Variants of a minibinder against ribonuclease H

The target was ribonuclease H from Actinomycetes.

Target sequence: MIIVSTDGSCLRNPGGAIGWAWVEHDGESASGGGASGTNQIAELWALLEAIRSHPGEQPLLIESDSQYAIKCASEWLAGWRRKGWKTATGSPVKNVELVQAIDAAISGRSGPVRFRWVRGHVGNEFNEIADTLAGVAARAVRDGTLAPTSPRTSAAQTSAPRNAAPSRPAAAAAADDVMTLF

Starting binder sequence: MKKYSDEETLEAFKNAGLSLSERLKYLKKQGYDKSSPLYKRLLKQKKEGIYDYYLPKSGIPFKIDLKDF

Predicted structure:
């Protein structure tokens, strides 16, 4: 099982520079940032990057302190798919392009994805590391020392010049006991 | 007279792609309560903040009525 902590940061919500990070409990980390967004966008972006960076059959456990991001990727996702990506009032789901990109990333992964909510700012070592890396990335974007990017989404691909294949996660493999996840 | 084992029920939830809340709602409609081992297991999972996501599979042998979800 691969265990990864994620966090997002927004320097001025809404509209300020954002950062995202993921941290493996046993090695690698990554971070990046965007020129403008929201806390919710930063949290969703961190989940997306964690999933895309950890392909394969091995179960992936993502820890996040954002109940919003976890519910977008789990509790609400299947219902939104069944209901055409609309809220109860018929409006499009908030941040729908990012949510759809997360759905596609999970779909393209051969192994299961599991989420664990953790309370933020109470001394969880890996959550604090992810928080720090996301904040550093957001500040670096604001200060011009890190080039901003944006998450790759279905809408971003549609609005760009058409290219060959859609993105898919790279393969990585280690089998684990998925029965303990249910 | 339980129609399906707990493991068959859990596999059906996984194959239908139900969220934890949808699984709890389904079990409650089937007459499960806090004394039921399967319902207690899922309540504990919710209390611990653990959420799984599985994609629906075609050819599901055990159907779940999704009209209320």
């Amino acid at each position: 099982m691969i265990i990864v902590s994620t966090d997002g940061s927004c320097l001025r919500n809404p509209g300020g520079a954002i950062g995202w990070a993921w941290v493996e409990h046993d090695g690698e980390s990554a971070s990046g940032g965007g020129a403008s967004g929201t806390n919710q966008i930063a949290e969703l972006w961190a989940l997306l990057e964690a999933i895309r960076s950890h392909p394969g059959e091995q179960p992936l456990l993502i820890e996040s302190d954002s109940q919003y991001a976890i519910k977008c990727a789990s509790e609400w996702l299947a219902g939104w798919r069944r209901k055409g990506w609309k809220t109860a009032t018929g409006s499009p789901v908030k941040n729908v392009e990012l949510v759809q990109a997360i759905d596609a990333a999970i779909s393209g992964r051969s192994g299961p994805v599991r989420f664990r909510w953790v309370r933020g700012h109470v001394g969880n070592e890996f959550n604090e590391i992810a928080d720090t890396l996301a904040g550093v990335a957001a500040r670096a974007v604001r200060d011009g020392t890190l080039a901003p990017t944006s998450p790759r989404t279905s809408a971003a691909q549609t609005s760009a010049p058409r290219n060959a294949a859609p993105s898919r996660p790279a393969a990585a493999a280690a089998a684990d006991d998925v029965m303990t996840l249910f | 007279m339980k129609k399906y084992s707990d493991e068959e029920t859990l596999e059906a939830f996984k194959n239908a792609g139900l969220s934890l809340s949808e699984r709890l709602k389904y079990l409650k409609k089937q007459g499960y309560d806090k004394s039921s081992p399967l319902y207690k297991r899922l309540l504990k999972q919710k209390k611990e903040g653990i959420y799984d996501y599985y994609l629906p599979k075609s050819g599901i042998p055990f159907k779940i009525d999704l009209k209320d979800f």

All structures and effects on binding described here are a prediction model's estimates, presumably reasonable but not measured.

1. The first candidate, G49M + I60S, was predicted to bind more tightly than the starting design. In a binder loop, G49 had offered only a backbone hydrogen bond to target W117. Methionine kept that bond and added side-chain packing against target Q67 and W117. Nearby, binder I50 gained contact with target R116, and binder Y53 a hydrogen bond to target D103. Loop position 60 had no consistent contact with the target before or after, so M49 was the likelier contributor, although neither mutation was tested alone. Both were carried forward.

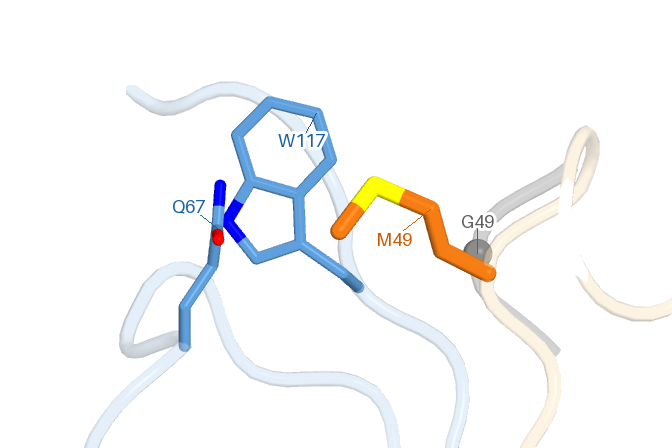
G49M beside target Q67 and W117, with the old side chain in gray, the new one in orange and target residues in blue. The close-ups each come from a single predicted structure, whose polar contacts are dashed; the text counts only contacts that most of the models share.

2. M49I + I50L was expected to reduce affinity sharply relative to the best design so far. Binder M49 had rested against target Q67 and W117, and I50, at the start of the binder's strand, against target R114 and R116. The candidate could not be placed reliably on the target. Both mutations preserved hydrophobicity but altered branching, which suggested that shape mattered at one or both positions.

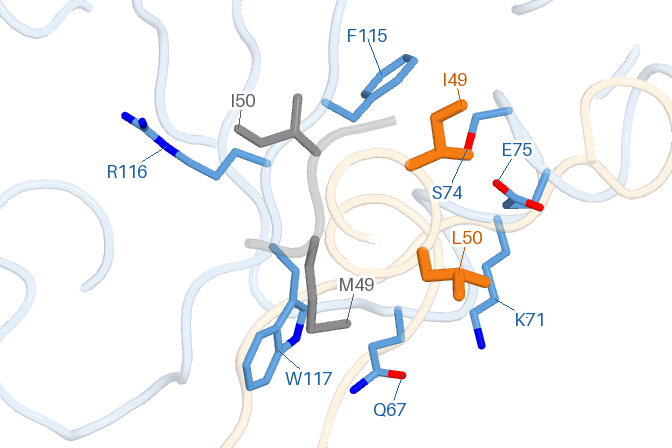
M49I + I50L, overlaid on the earlier pose, near target Q67, R116 and W117.

3. P56N was predicted to impair binding severely. This proline, in the loop after the binder's strand, had only grazed target R81, so its contacts did not explain the result, and the candidate had no dependable bound structure. Proline restricts the backbone and may have held the loop in a useful shape.

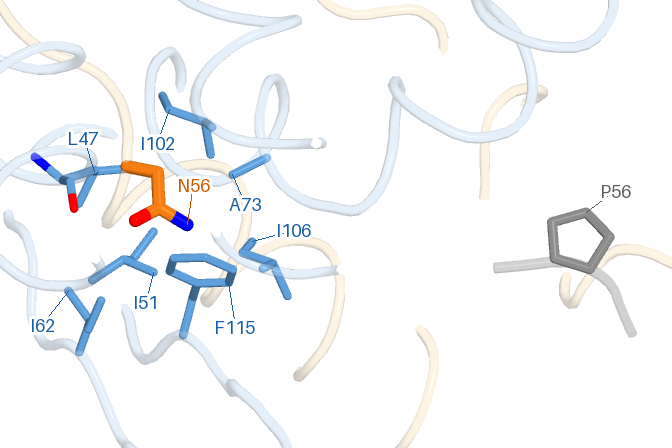
P56N, overlaid on the earlier pose, with target I102, I106 and F115.

4. Y53V was expected to enhance affinity. On the binder's strand, tyrosine had contacted target L77, R81 and I106 and formed hydrogen bonds to target R81 and D103. Valine instead sat against target S74, I106 and F115 and made a backbone-to-backbone hydrogen bond with target V113, while binder Y51 gained contact with target S74. The smaller, β-branched side chain, well suited to a strand, probably let the binder pair more closely with the target's strand. Y53V joined G49M + I60S in the best design so far.

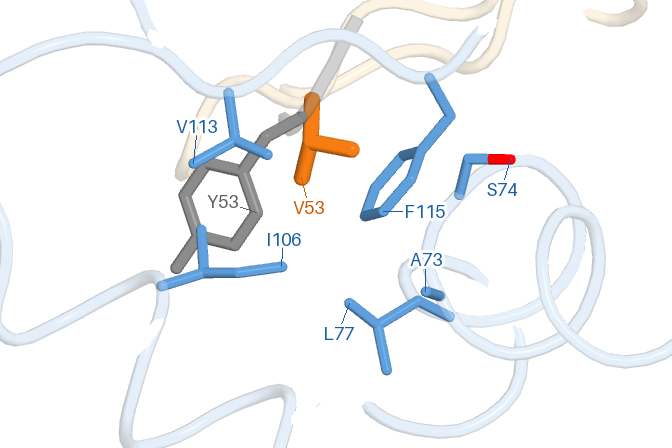
Y53V, with the old binder overlaid on the new pose, among target S74, I106, V113 and F115.

5. With I50D, the binder was predicted to bind far more weakly. Isoleucine had lain against R114 and R116 on the target's strand, and no reliable pose emerged for aspartate. An acid might seem a natural partner for arginines, but their long side chains also offer nonpolar surface, which isoleucine presumably covered better. Aspartate is also a poor strand former.

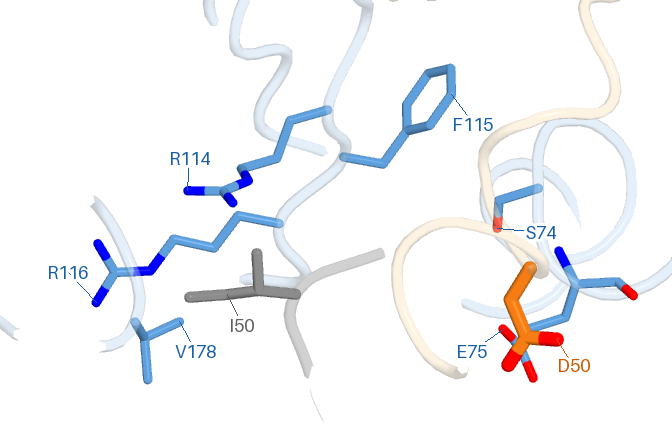
I50D, overlaid on the earlier pose, near target R114, F115 and R116.

6. V53T was expected to hurt binding. Threonine, similar in shape to valine, still touched target I106 and F115 and also met target V113. However, a side-chain hydrogen bond to the V113 backbone replaced the bond between the two backbones, and binder positions 51 and 53 both lost contact with target S74. The hydroxyl appeared to disturb strand pairing at a largely nonpolar site.

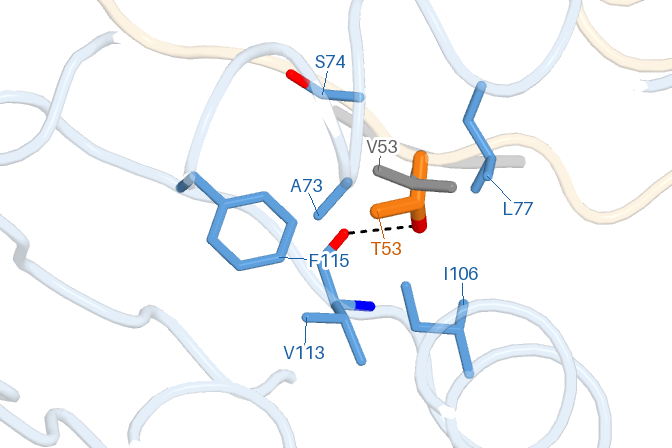
V53T among target S74, I106, V113 and F115.

7. I50W was predicted to impair binding greatly. Tryptophan on the binder's strand kept the contact with target R116 and reached target L61 and V178, but gave up target R114. The new contacts evidently did not compensate, perhaps because the bulky ring fitted the space beside the arginines less well than isoleucine.

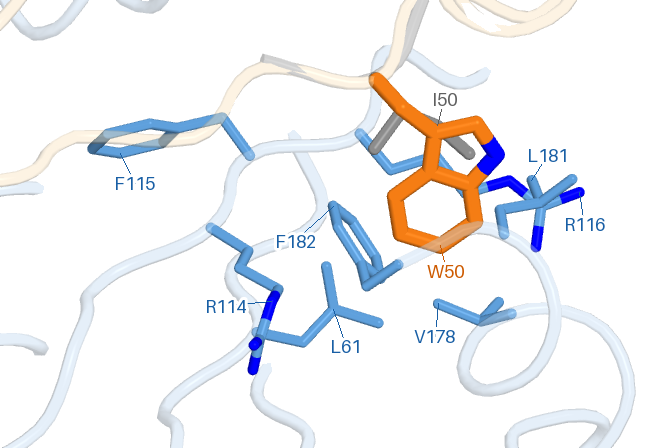
I50W with target L61, R114, R116 and V178.

8. I50S was expected to reduce affinity by a wide margin. Where isoleucine had covered target R114 and R116, the serine candidate gave no trustworthy arrangement with the target. A small polar side chain probably supplied too little packing surface and less support for the binder's strand.

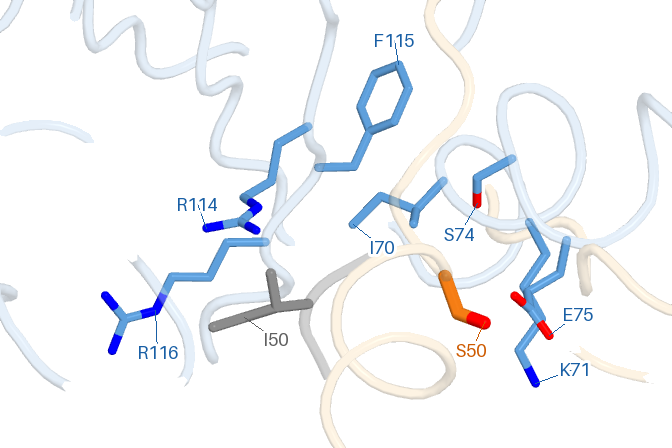
I50S, overlaid on the earlier pose, near target R114, F115 and R116.

9. The M49F + D52A candidate was predicted to bind much more weakly. It swapped the flexible methionine next to target Q67 and W117 for a rigid ring, and removed a strand aspartate that had formed a salt bridge with target R114 and touched target F182. Its position on the target was uncertain. A poorly fitting ring, the missing charge or both could have been responsible.

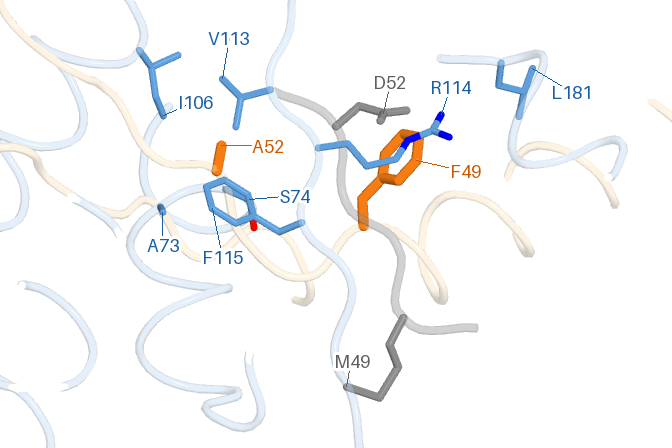
M49F + D52A, overlaid on the earlier pose, with target V113, R114, F115 and L181.

10. I50T was expected to hurt binding badly. Threonine retained contact with target R114 but no longer reached target R116. Because it is β-branched like isoleucine, branching alone seemed insufficient. Together with the aspartate, tryptophan and serine candidates, this pointed to a need for a medium-sized nonpolar side chain at binder position 50.

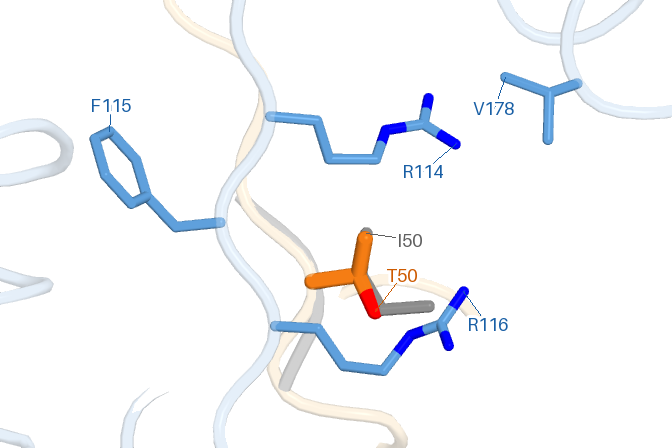
I50T beside target R114, R116 and V178.

11. Y51A was predicted to impair binding drastically. In the middle of the binder's strand, Y51 had leaned on I70, S74 and E75 of a target helix while its backbone bonded to that of target F115. The alanine candidate could not be docked with confidence. Alanine can make the same backbone bond in principle, so loss of the ring's packing was the likely cause.

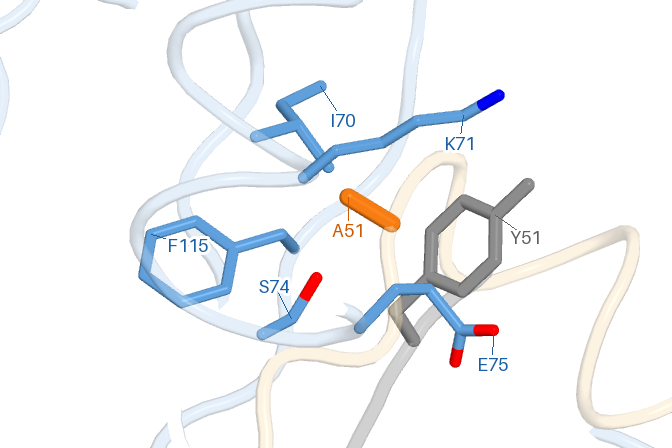
Y51A, overlaid on the earlier pose, with target I70, S74, E75 and F115.

12. Y51R was expected to reduce affinity steeply. Arginine could conceivably have paired with target E75, but no reliable complex was obtained. Its flexible, charged side chain was presumably a poor substitute for the flat aromatic surface that had covered target I70, S74 and E75.

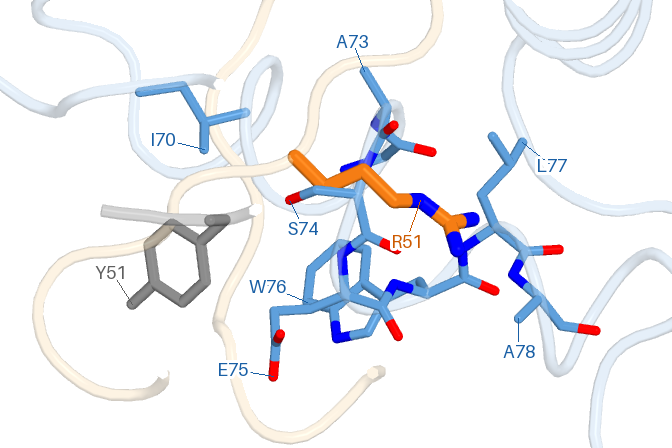
Y51R, overlaid on the earlier pose, near target I70, S74 and E75.

13. L55N was predicted to leave binding about the same. Leucine, in the loop following the binder's strand, had touched target S107. Asparagine kept that contact and added hydrogen bonds to the backbone of target S107 and R109. The cost of removing water from the amide may have offset those bonds. The mutation was not retained.

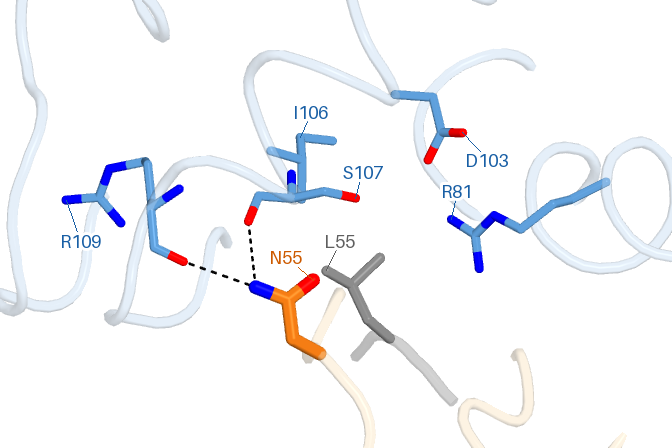
L55N beside target I106, S107 and R109.

14. With D52E, the binder was predicted to bind far more weakly. Glutamate preserved the salt bridge to target R114 and also lay against that residue, but the contact with target F182 disappeared, as did the one between binder I50 and target R114. The extra methylene may have rearranged the packing around the arginine, suggesting that the same charge was not enough without the shorter side chain.

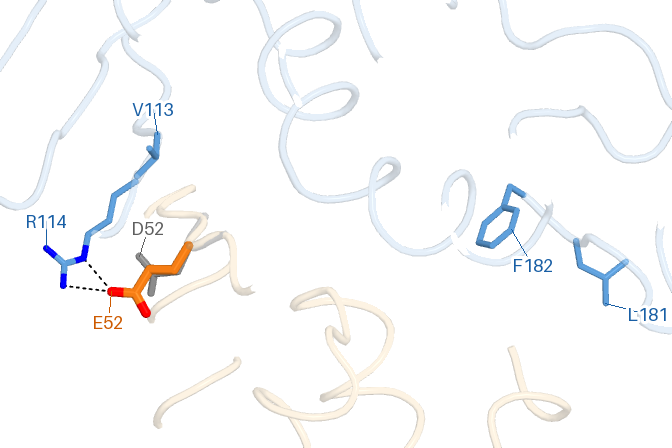
D52E with target R114, L181 and F182.

15. L20N + Y51F was expected to hurt binding substantially. The contacts did not explain this: position 20, in the binder's second helix, kept its backbone hydrogen bond to target E75, and F51 reproduced tyrosine's contacts with target I70, S74, E75 and F115. The leucine may have stabilized the binder's fold, or the tyrosine hydroxyl may have mattered, but the two effects could not be separated.

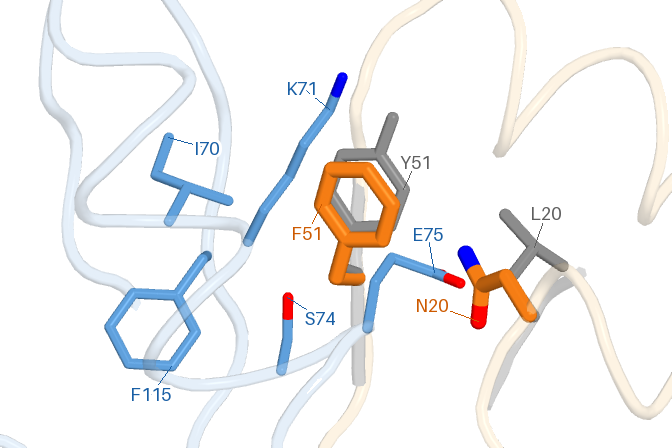
L20N + Y51F with target I70, S74, E75 and F115.

16. L20Y was predicted to impair binding severely. Binder L20 had engaged target E75 only through its backbone, yet the tyrosine candidate had no well-defined placement. As both candidates lacking this leucine fared poorly, its side chain may have helped position the second helix within the binder.

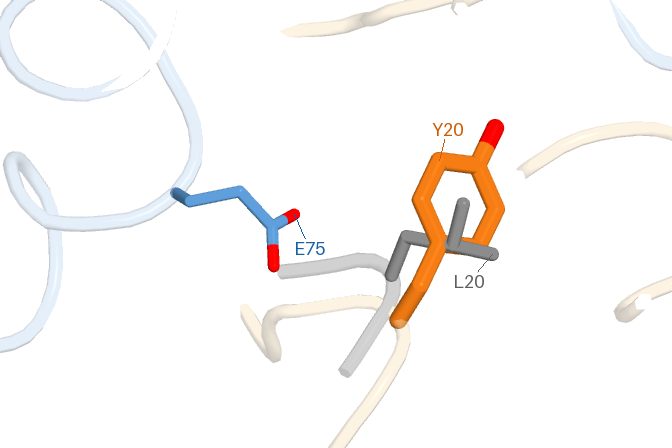
L20Y, overlaid on the earlier pose, near target E75.

17. R41K was expected to help binding. In the binder's third helix, arginine had touched only target L181. Lysine contacted both D177 and L181 on the target's C-terminal helix, and binder L42 and Q45 also came against L181. The slimmer side chain plausibly let the helices settle closer together. Its positive charge suited the acidic neighbor, although no salt bridge was seen. R41K was added to the best design so far.

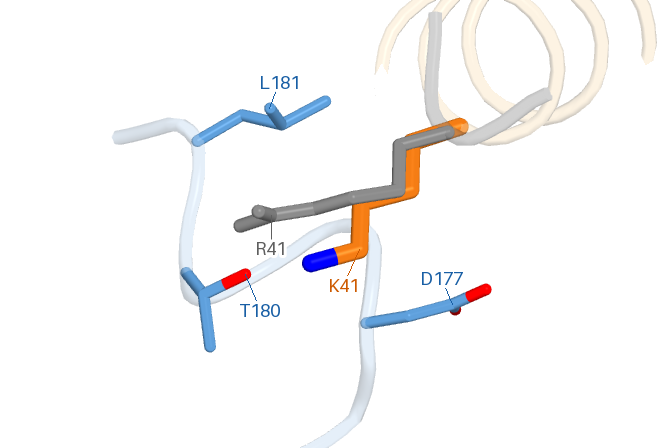
R41K beside target D177, T180 and L181.

18. K41I was expected to make little difference to affinity. Isoleucine still met target D177 and L181, although binder L42 and Q45 lost their contacts with L181. Neither the positive charge nor those neighboring contacts therefore seemed essential, and being less bulky than arginine may have mattered more. Lysine was kept.

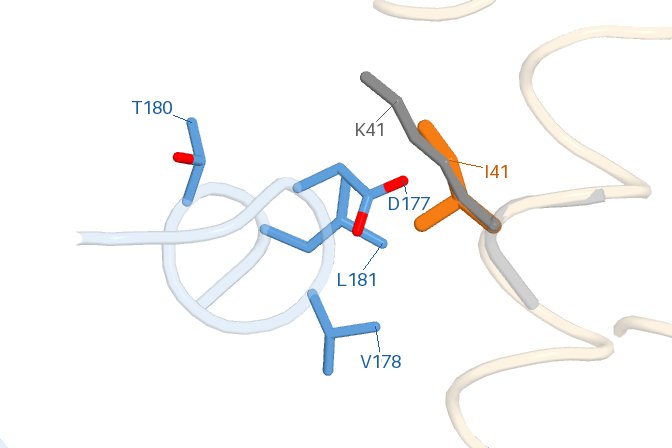
K41I with target D177, V178 and L181.

The best design overall was candidate 17, which carried R41K + G49M + Y53V + I60S. It was predicted to bind far more tightly than the starting design, and its interface was modelled with confidence.

Final binder sequence: MKKYSDEETLEAFKNAGLSLSERLKYLKKQGYDKSSPLYKKLLKQKKEMIYDVYLPKSGSPFKIDLKDF

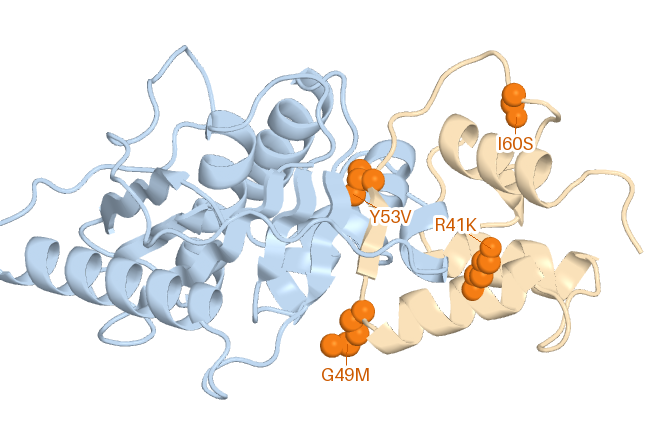
The final complex, with the target in pale blue, the binder in pale orange and the side chains that differ from the start as orange spheres.

The predictions favored a binder whose residues 49 to 53 paired, backbone to backbone, with target W117, F115 and V113. Along this segment they preferred methionine at 49 against target Q67 and W117, though it was never varied alone; isoleucine at 50 across target R114 and R116; tyrosine at 51 against the target helix bearing I70, S74 and E75; a short acid at 52 for target R114; and a small, nonpolar valine at 53 against target I106 and F115.

Away from the strand, the favored design held target E75 through hydrogen bonds from binder L20 and S21, and target R82 through a salt bridge from binder E22. Its third helix covered target D177, V178 and L181, with lysine or isoleucine serving about equally at binder position 41, as did leucine or asparagine at loop position 55. The predictions argued against polar or very large residues at binder position 50, loss of the ring at 51, a longer acid at 52, tyrosine or threonine at 53, and the replacements tried for L20 and P56, whose side chains appeared to matter despite little direct contact with the target.